Interviewer: The target is a PepSY domain-containing protein from a mine drainage metagenome: MRIRHIVIAISLVTLSTPLLARTFNCTNLDKAHWLPAGEMQNKLVQQGYQVISLNPDNTCYKAVLKTRNGQKFEGIYDPVEGHPLRRQSM
The starting binder is a nanobody, numbered sequentially along its chain: QVQLQESGGGLVQSGGSLRLSCAASRNIDGDHWVGWYRQAPGNQRELVASIFSSDQTYYVDSVKGRFTISRDIAENTVYLQMNSLNPEDTAVYYCKGVSATDEQVHTYWGKGTQVTVSS

Modelled complex:
Amino acid sequence: MRIRHIVIAISLVTLSTPLLARTFNCTNLDKAHWLPAGEMQNKLVQQGYQVISLNPDNTCYKAVLKTRNGQKFEGIYDPVEGHPLRRQSM
Amino acid sequence: QVQLQESGGGLVQSGGSLRLSCAASRNIDGDHWVGWYRQAPGNQRELVASIFSSDQTYYVDSVKGRFTISRDIAENTVYLQMNSLNPEDTAVYYCKGVSATDEQVHTYWGKGTQVTVSS
């Protein structure tokens, strides 16, 4: 007397949510208070940088800049007042 | 709690020099931005010069070549050397510190120091 077990394999599609790394928070003010990207770029150019890219990133501006010597770096900027907050060589 | 204290203001004749100091009450961890601002009577407070870390400097056009900002990390002090002063430089000078730790930005203001340039 054979008992047949039907194993229904339920494929669990787990949405693996990665642990959200806490992103650096530059400002609590919404984007209406941010320097327009053109103004932020002008400030960086006035400081002597070539702006390779400038993009919003969460509550910050993230910029890739080149010095007059040709060295590239990534800067994290306060988007409201335009202060640099972090810098990393590339 | 970090506190900033400005010093080095005073009365000087046109063409003279002053050196302002902005001393922090304790070491500020990580890279941080320090800016010198000035406010003349009837005007808004305006940025004059800034330094991020030890070497990323900025000057407004009206002070380029006359003012030099520098940092002494060991003394927790930022300096503003002001040369070739003219009466239009007369103002209260404030230092502002901005530091970023893990998830937060912290802002600090000094109480100001008066600079008066006589003609």
Where do they meet?

Designer: At a target loop carrying E81 and H83, and the strand that follows. The binder's W33, in CDR1, rests against H83. In CDR3, K96 forms a salt bridge with E81 and a hydrogen bond to H83, V98 touches H83, and V105 leans on the target's L85. All structures and binding outcomes here come from a prediction model, not from measurement.

Interviewer: What does the mutation pair D55→G/V105→A do to the binder?

Designer: It is predicted to bind far worse, with no reliable pose. D55, in CDR2, has no steady contact to lose, while alanine shortens the side chain lying against the target's L85. Either could be responsible. The starting design remains the parent sequence, the one each variant is built on and compared with.

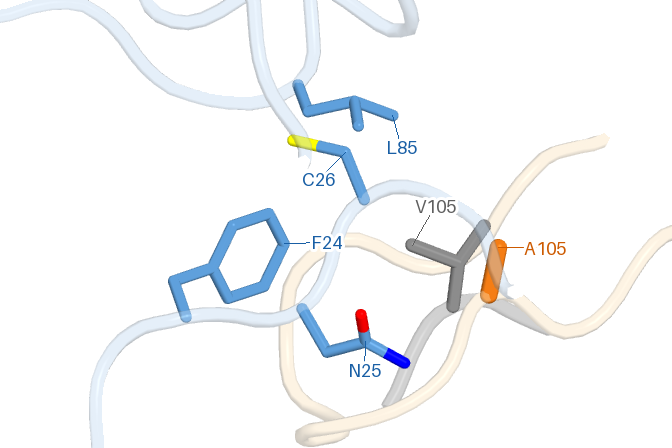
V105→A beside target F24, N25, C26 and L85, with the old side chain gray, the new one orange and target residues blue. In every panel, a dashed line is a polar contact in that particular model; the discussion ignores those that don't recur across predictions.

Interviewer: And F52→N/T101→A?

Designer: The modelled interface deteriorates sharply, and the binder has no dependable placement. Neither F52 in CDR2 nor T101 in CDR3 steadily touches the target in the parent sequence, so contacts don't explain this.

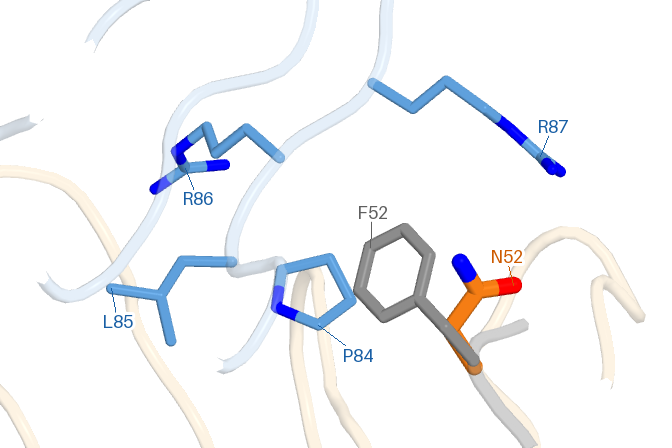
F52→N near target P84, L85, R86 and R87.

Interviewer: What about F52→Y/Y58→T, both in CDR2?

Designer: Predicted binding is about the same. Neither position holds a lasting contact before or after, and tyrosine preserves the aromatic ring at 52. The parent sequence stays.

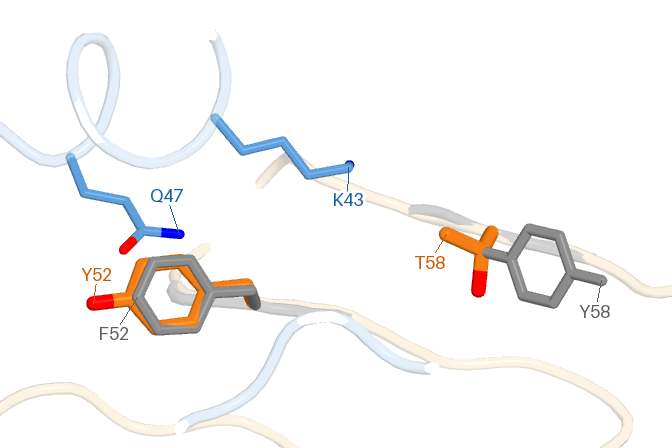
F52→Y/Y58→T, shown with target K43 and Q47.

Interviewer: How does Y58→Q/E103→G/V105→A fare?

Designer: It is predicted to bind better and becomes the parent sequence. The pose shifts. Q58 meets the target's helix at Q47, G103 and A105 both make backbone-to-backbone hydrogen bonds with the target's N25, and A105 sits against C26. The binder's F52 and S53 also gain contacts with R87, and V98 with L85. Smaller side chains may let CDR3 approach closely enough to pair backbones, though no mutation is isolated. Evidently alanine at 105 is acceptable in this setting.

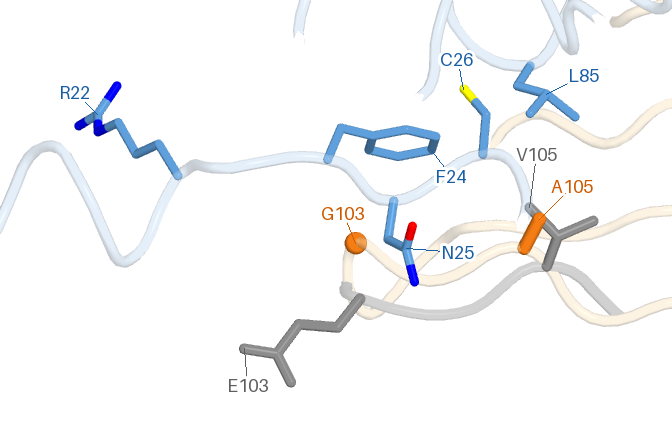
V105→A and E103→G with target R22, F24, N25, C26 and L85.

Interviewer: What happens with F52→W/Q56→E/A100→V?

Designer: This is expected to reduce affinity greatly, and no credible pose emerges. In the parent sequence, F52 now lies along target P84, L85, R86 and R87, Q56 hydrogen-bonds to Y49 and R87, and A100 touches F24. Tryptophan may be too bulky for that stretch, but all three contact points change together, so we discard the variant without knowing the cause.

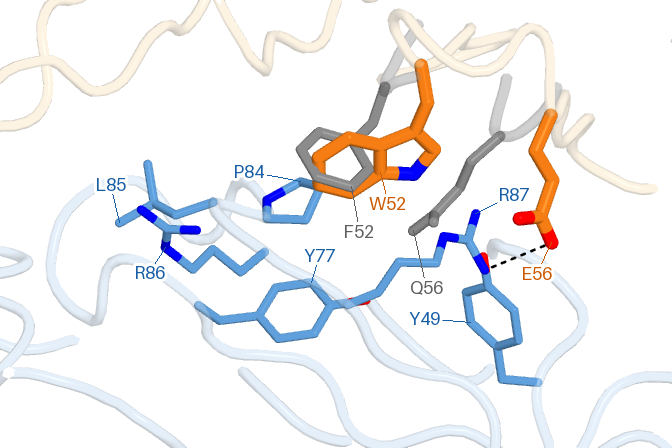
F52→W and Q56→E with target Y49, Y77 and P84 through R87.

Interviewer: Suppose we take F52→N/K96→R/G103→A.

Designer: That scores far below the parent sequence, with no trustworthy pose. Asparagine gives up the ring lying along the target's P84 to R87. Arginine keeps the charge of K96 but changes its reach toward target E81 and H83. Alanine restricts the backbone where G103 pairs with the target's N25. Any of these could matter.

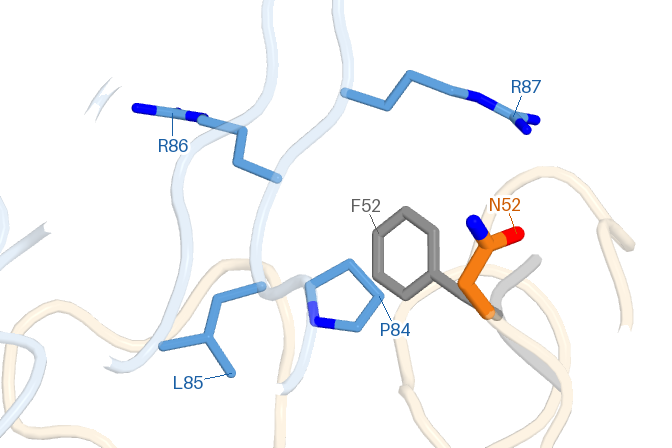
F52→N against target P84, L85, R86 and R87.

Interviewer: And F52→I/K96→R, leaving the glycine alone?

Designer: Again the variant is predicted to bind much worse, without a settled pose. Isoleucine is hydrophobic, but its branched shape may not replace a flat ring against the target strand. Since R96 comes along again, the two effects can't be separated.

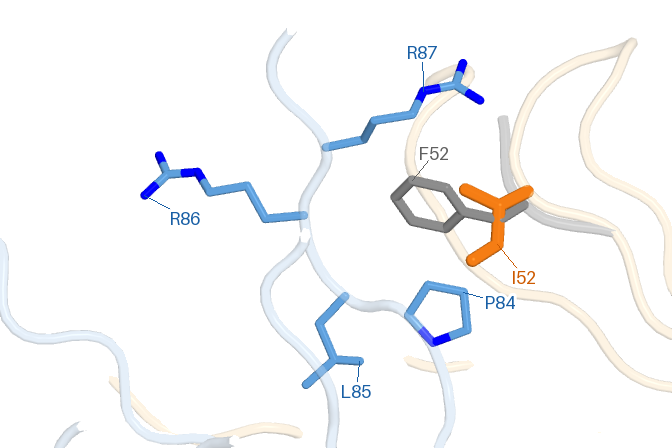
F52→I alongside target P84, L85, R86 and R87.

Interviewer: What does G103→P/A105→T do in CDR3?

Designer: The modelled interface deteriorates severely, leaving the pose uncertain. Both original residues bond through their backbones to the target's N25. Proline has no amide hydrogen and restricts the backbone, while threonine adds a branch near the target's C26, so disrupted pairing is a plausible cause. The parent sequence is unchanged.

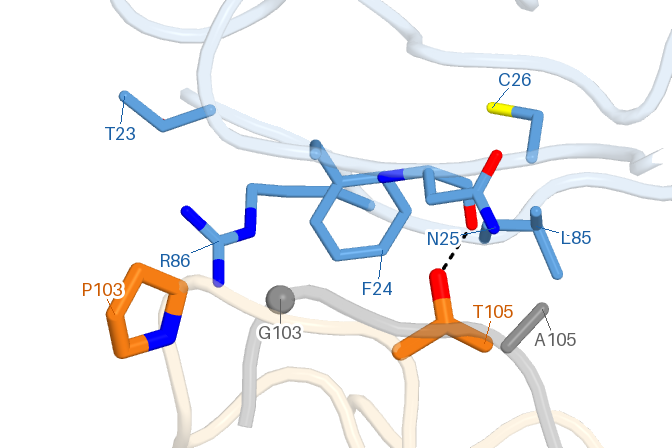
A105→T and G103→P with target T23 through C26, L85 and R86.

Interviewer: How about Q56→D/Q104→T?

Designer: The pair is predicted to strengthen binding, and both mutations carry forward. D56 replaces glutamine's hydrogen bonds to target Y49 and R87 with a salt bridge to R87, while the binder's S53 and D55 lose their links to that arginine. T104 still touches the target's N25, without glutamine's hydrogen bond, and the binder's Y37 gains one to E81. A short acid suits an arginine partner, though threonine may contribute too.

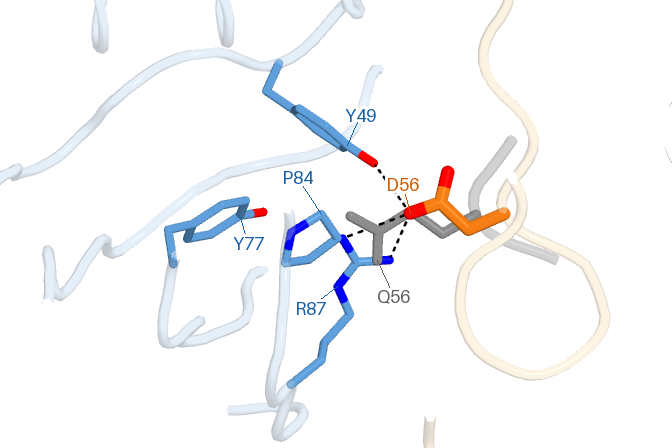
Q56→D with target Y49, Y77, P84 and R87.

Interviewer: Next, F52→I/A105→P?

Designer: Affinity is expected to fall steeply, and the model finds no convincing placement. The ring along the target's P84 to R87 is gone, and proline at 105 could interfere with backbone bonding to its N25. Either might be enough.

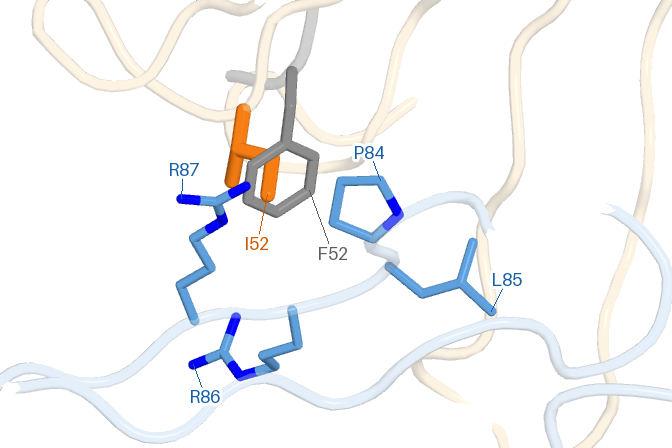
F52→I next to target P84, L85, R86 and R87.

Interviewer: And F52→R/T101→P?

Designer: It scores far below the parent sequence and has no reliable pose. Arginine at 52 would bring positive charge near the target's R86 and R87, which probably repel it. T101 only grazes R86, but proline could still reshape CDR3.

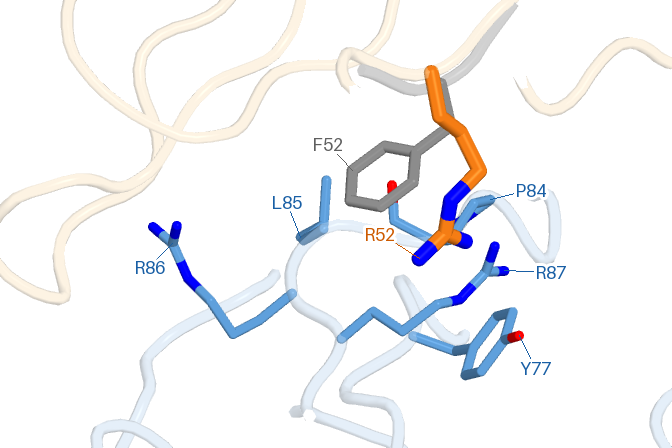
F52→R with target Y77 and P84 through R87.

Interviewer: What comes of A105→Y/T107→Y?

Designer: The modelled interface improves, giving a new parent sequence. Y105 keeps the backbone bond to target N25 and the contact with C26, and also reaches L85. Where T107 had no steady partner, Y107 rests on the target's H83 and hydrogen-bonds to it and D78. Tyrosine offers both a broad ring and a polar tip, which seems to suit this mixed surface. So in this pose, position 105 need not be small.

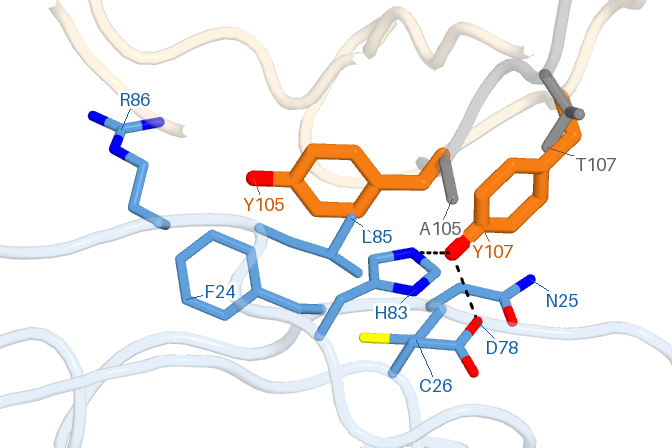
A105→Y/T107→Y with target F24, N25, C26, D78, H83, L85 and R86.

Interviewer: What about D56→A/S99→I/A100→L?

Designer: These are predicted to weaken binding drastically, with no dependable pose. Alanine removes the salt bridge to the target's R87, whereas S99 and A100 have no steady contacts in the parent sequence. The lost charge is a suspect, but this variant alone can't establish that.

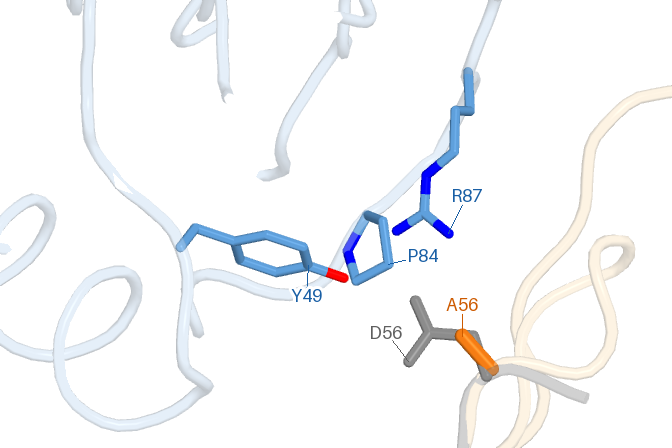
D56→A near target Y49, P84 and R87.

Interviewer: Then S99→I/A100→L by themselves?

Designer: They are expected to enhance affinity, and both join the parent sequence. L100 reaches the target's F24, a good hydrophobic match, while I99 has no steady contact. The binder's V98 gains contact with H83, T104 with T27, and Y105 with F24, although Y37 lets go of E81 and Y107 of H83. This variant differs from the previous one only at 56, which ties that collapse to D56→A, most likely through the missing salt bridge.

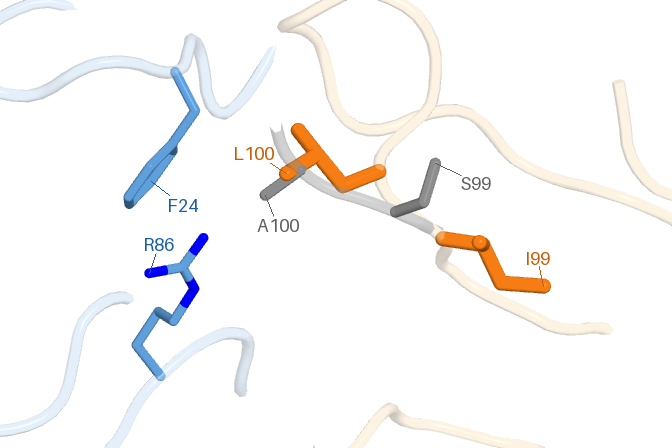
A100→L and S99→I with target F24 and R86.

Interviewer: How does T104→Y/Y105→E do?

Designer: It is predicted to bind far worse, with no credible pose, and is dropped. Y105 lies against target F24, C26 and L85 and hydrogen-bonds to R86, besides its backbone bond with N25. Glutamate would put a charge in that largely hydrophobic patch. Tyrosine at 104 may also fit poorly where threonine touches the target's N25 and T27.

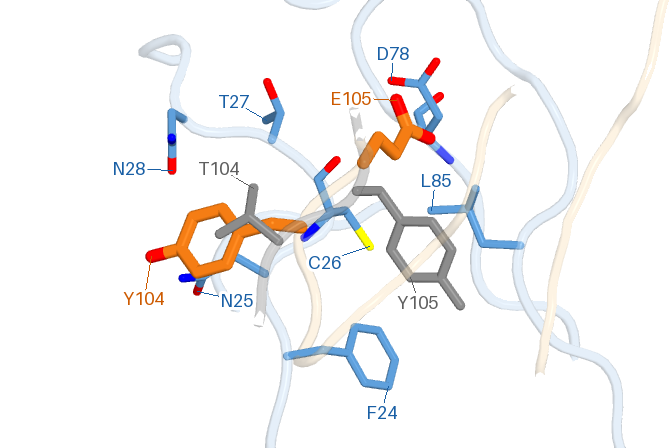
Y105→E and T104→Y with target F24 through N28, D78 and L85.

Interviewer: And F52→S/Y107→L?

Designer: The modelled interface deteriorates greatly, and the pose shifts. S52 only brushes the target's P84, where phenylalanine covered P84 to R87. L107 loses tyrosine's hydrogen bond to D78 and its contacts with D78 and E81. The binder's T104 also leaves T27, and Y105 loses its bond to R86. K96 gains a hydrogen bond to H83, apparently too little to offset the missing rings, so the parent sequence stands.

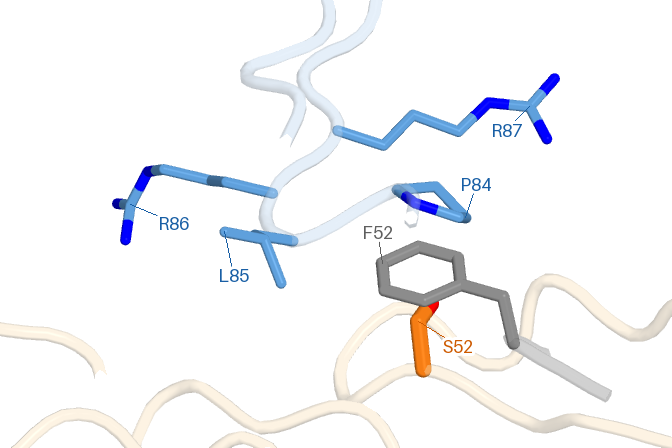
F52→S with target P84, L85, R86 and R87.

Interviewer: What does V98→K/T104→E give?

Designer: A variant that scores far below the parent sequence. Yet K98 forms a salt bridge with the target's D78 and a hydrogen bond to the C26 backbone, keeping L85 while leaving H83. E104 trades T27 for hydrogen bonds to N28, and the binder's Y107 regains H83. The contacts don't explain the result. Possibly stripping water from the new charges costs more than their bonds return.

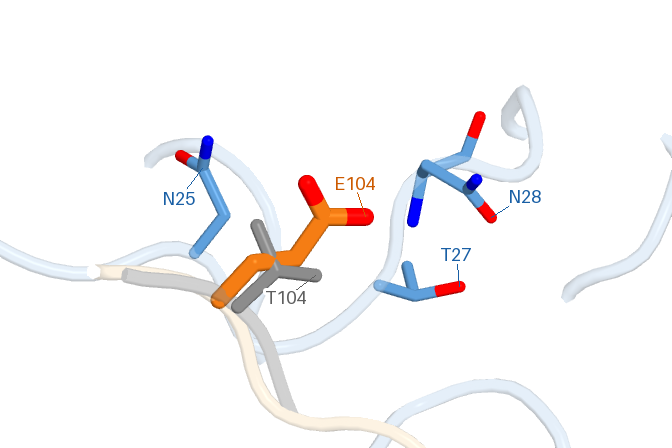
T104→E with target N25, T27 and N28.

Interviewer: Which design comes out best overall?

Designer: The one completed by S99→I/A100→L. It is predicted to bind far better than the start, with a confidently modelled interface, and carries Q56→D/Y58→Q/S99→I/A100→L/E103→G/Q104→T/V105→Y/T107→Y.
Its sequence is: QVQLQESGGGLVQSGGSLRLSCAASRNIDGDHWVGWYRQAPGNQRELVASIFSSDDTQYVDSVKGRFTISRDIAENTVYLQMNSLNPEDTAVYYCKGVILTDGTYHYYWGKGTQVTVSS

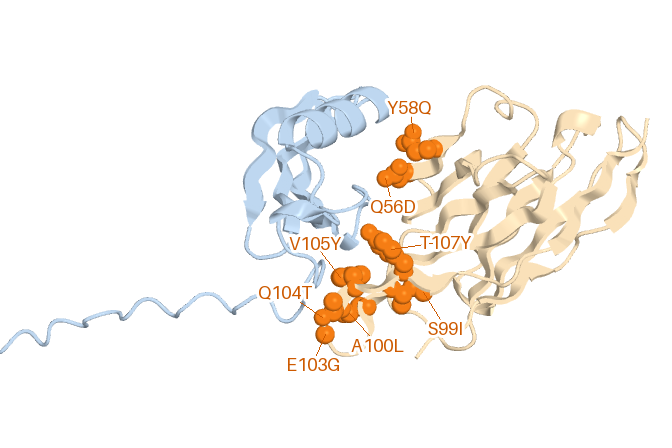
The final complex, with the target pale blue, the binder pale orange and side chains that differ from the start as orange spheres.

Interviewer: So what does this target want from a binder?

Designer: The predictions favor a CDR3 that pairs its backbone with the target's N25, through glycine at 103 and tyrosine at 105, with a compact threonine between them. They favor hydrophobic cover for the target's F24, C26 and L85, supplied by L100, Y105 and V98. Around the target's D78, E81 and H83, the best design uses tyrosine at 107, lysine at 96 and tryptophan at 33.

In CDR2, they favor phenylalanine at 52 along the target's P84 to R87, and aspartate at 56 opposite R87, with Q58 touching Q47. D56 has the clearest individual support, since other mutations are only compared in groups.

With that caveat, the predictions argue against replacing F52 with a non-aromatic residue or tryptophan, although tyrosine is tolerated in the starting design. They also disfavor arginine at 96, prolines at 101, 103 or 105, and new charges at 98, 104 or 105, even where those charges find partners on the target.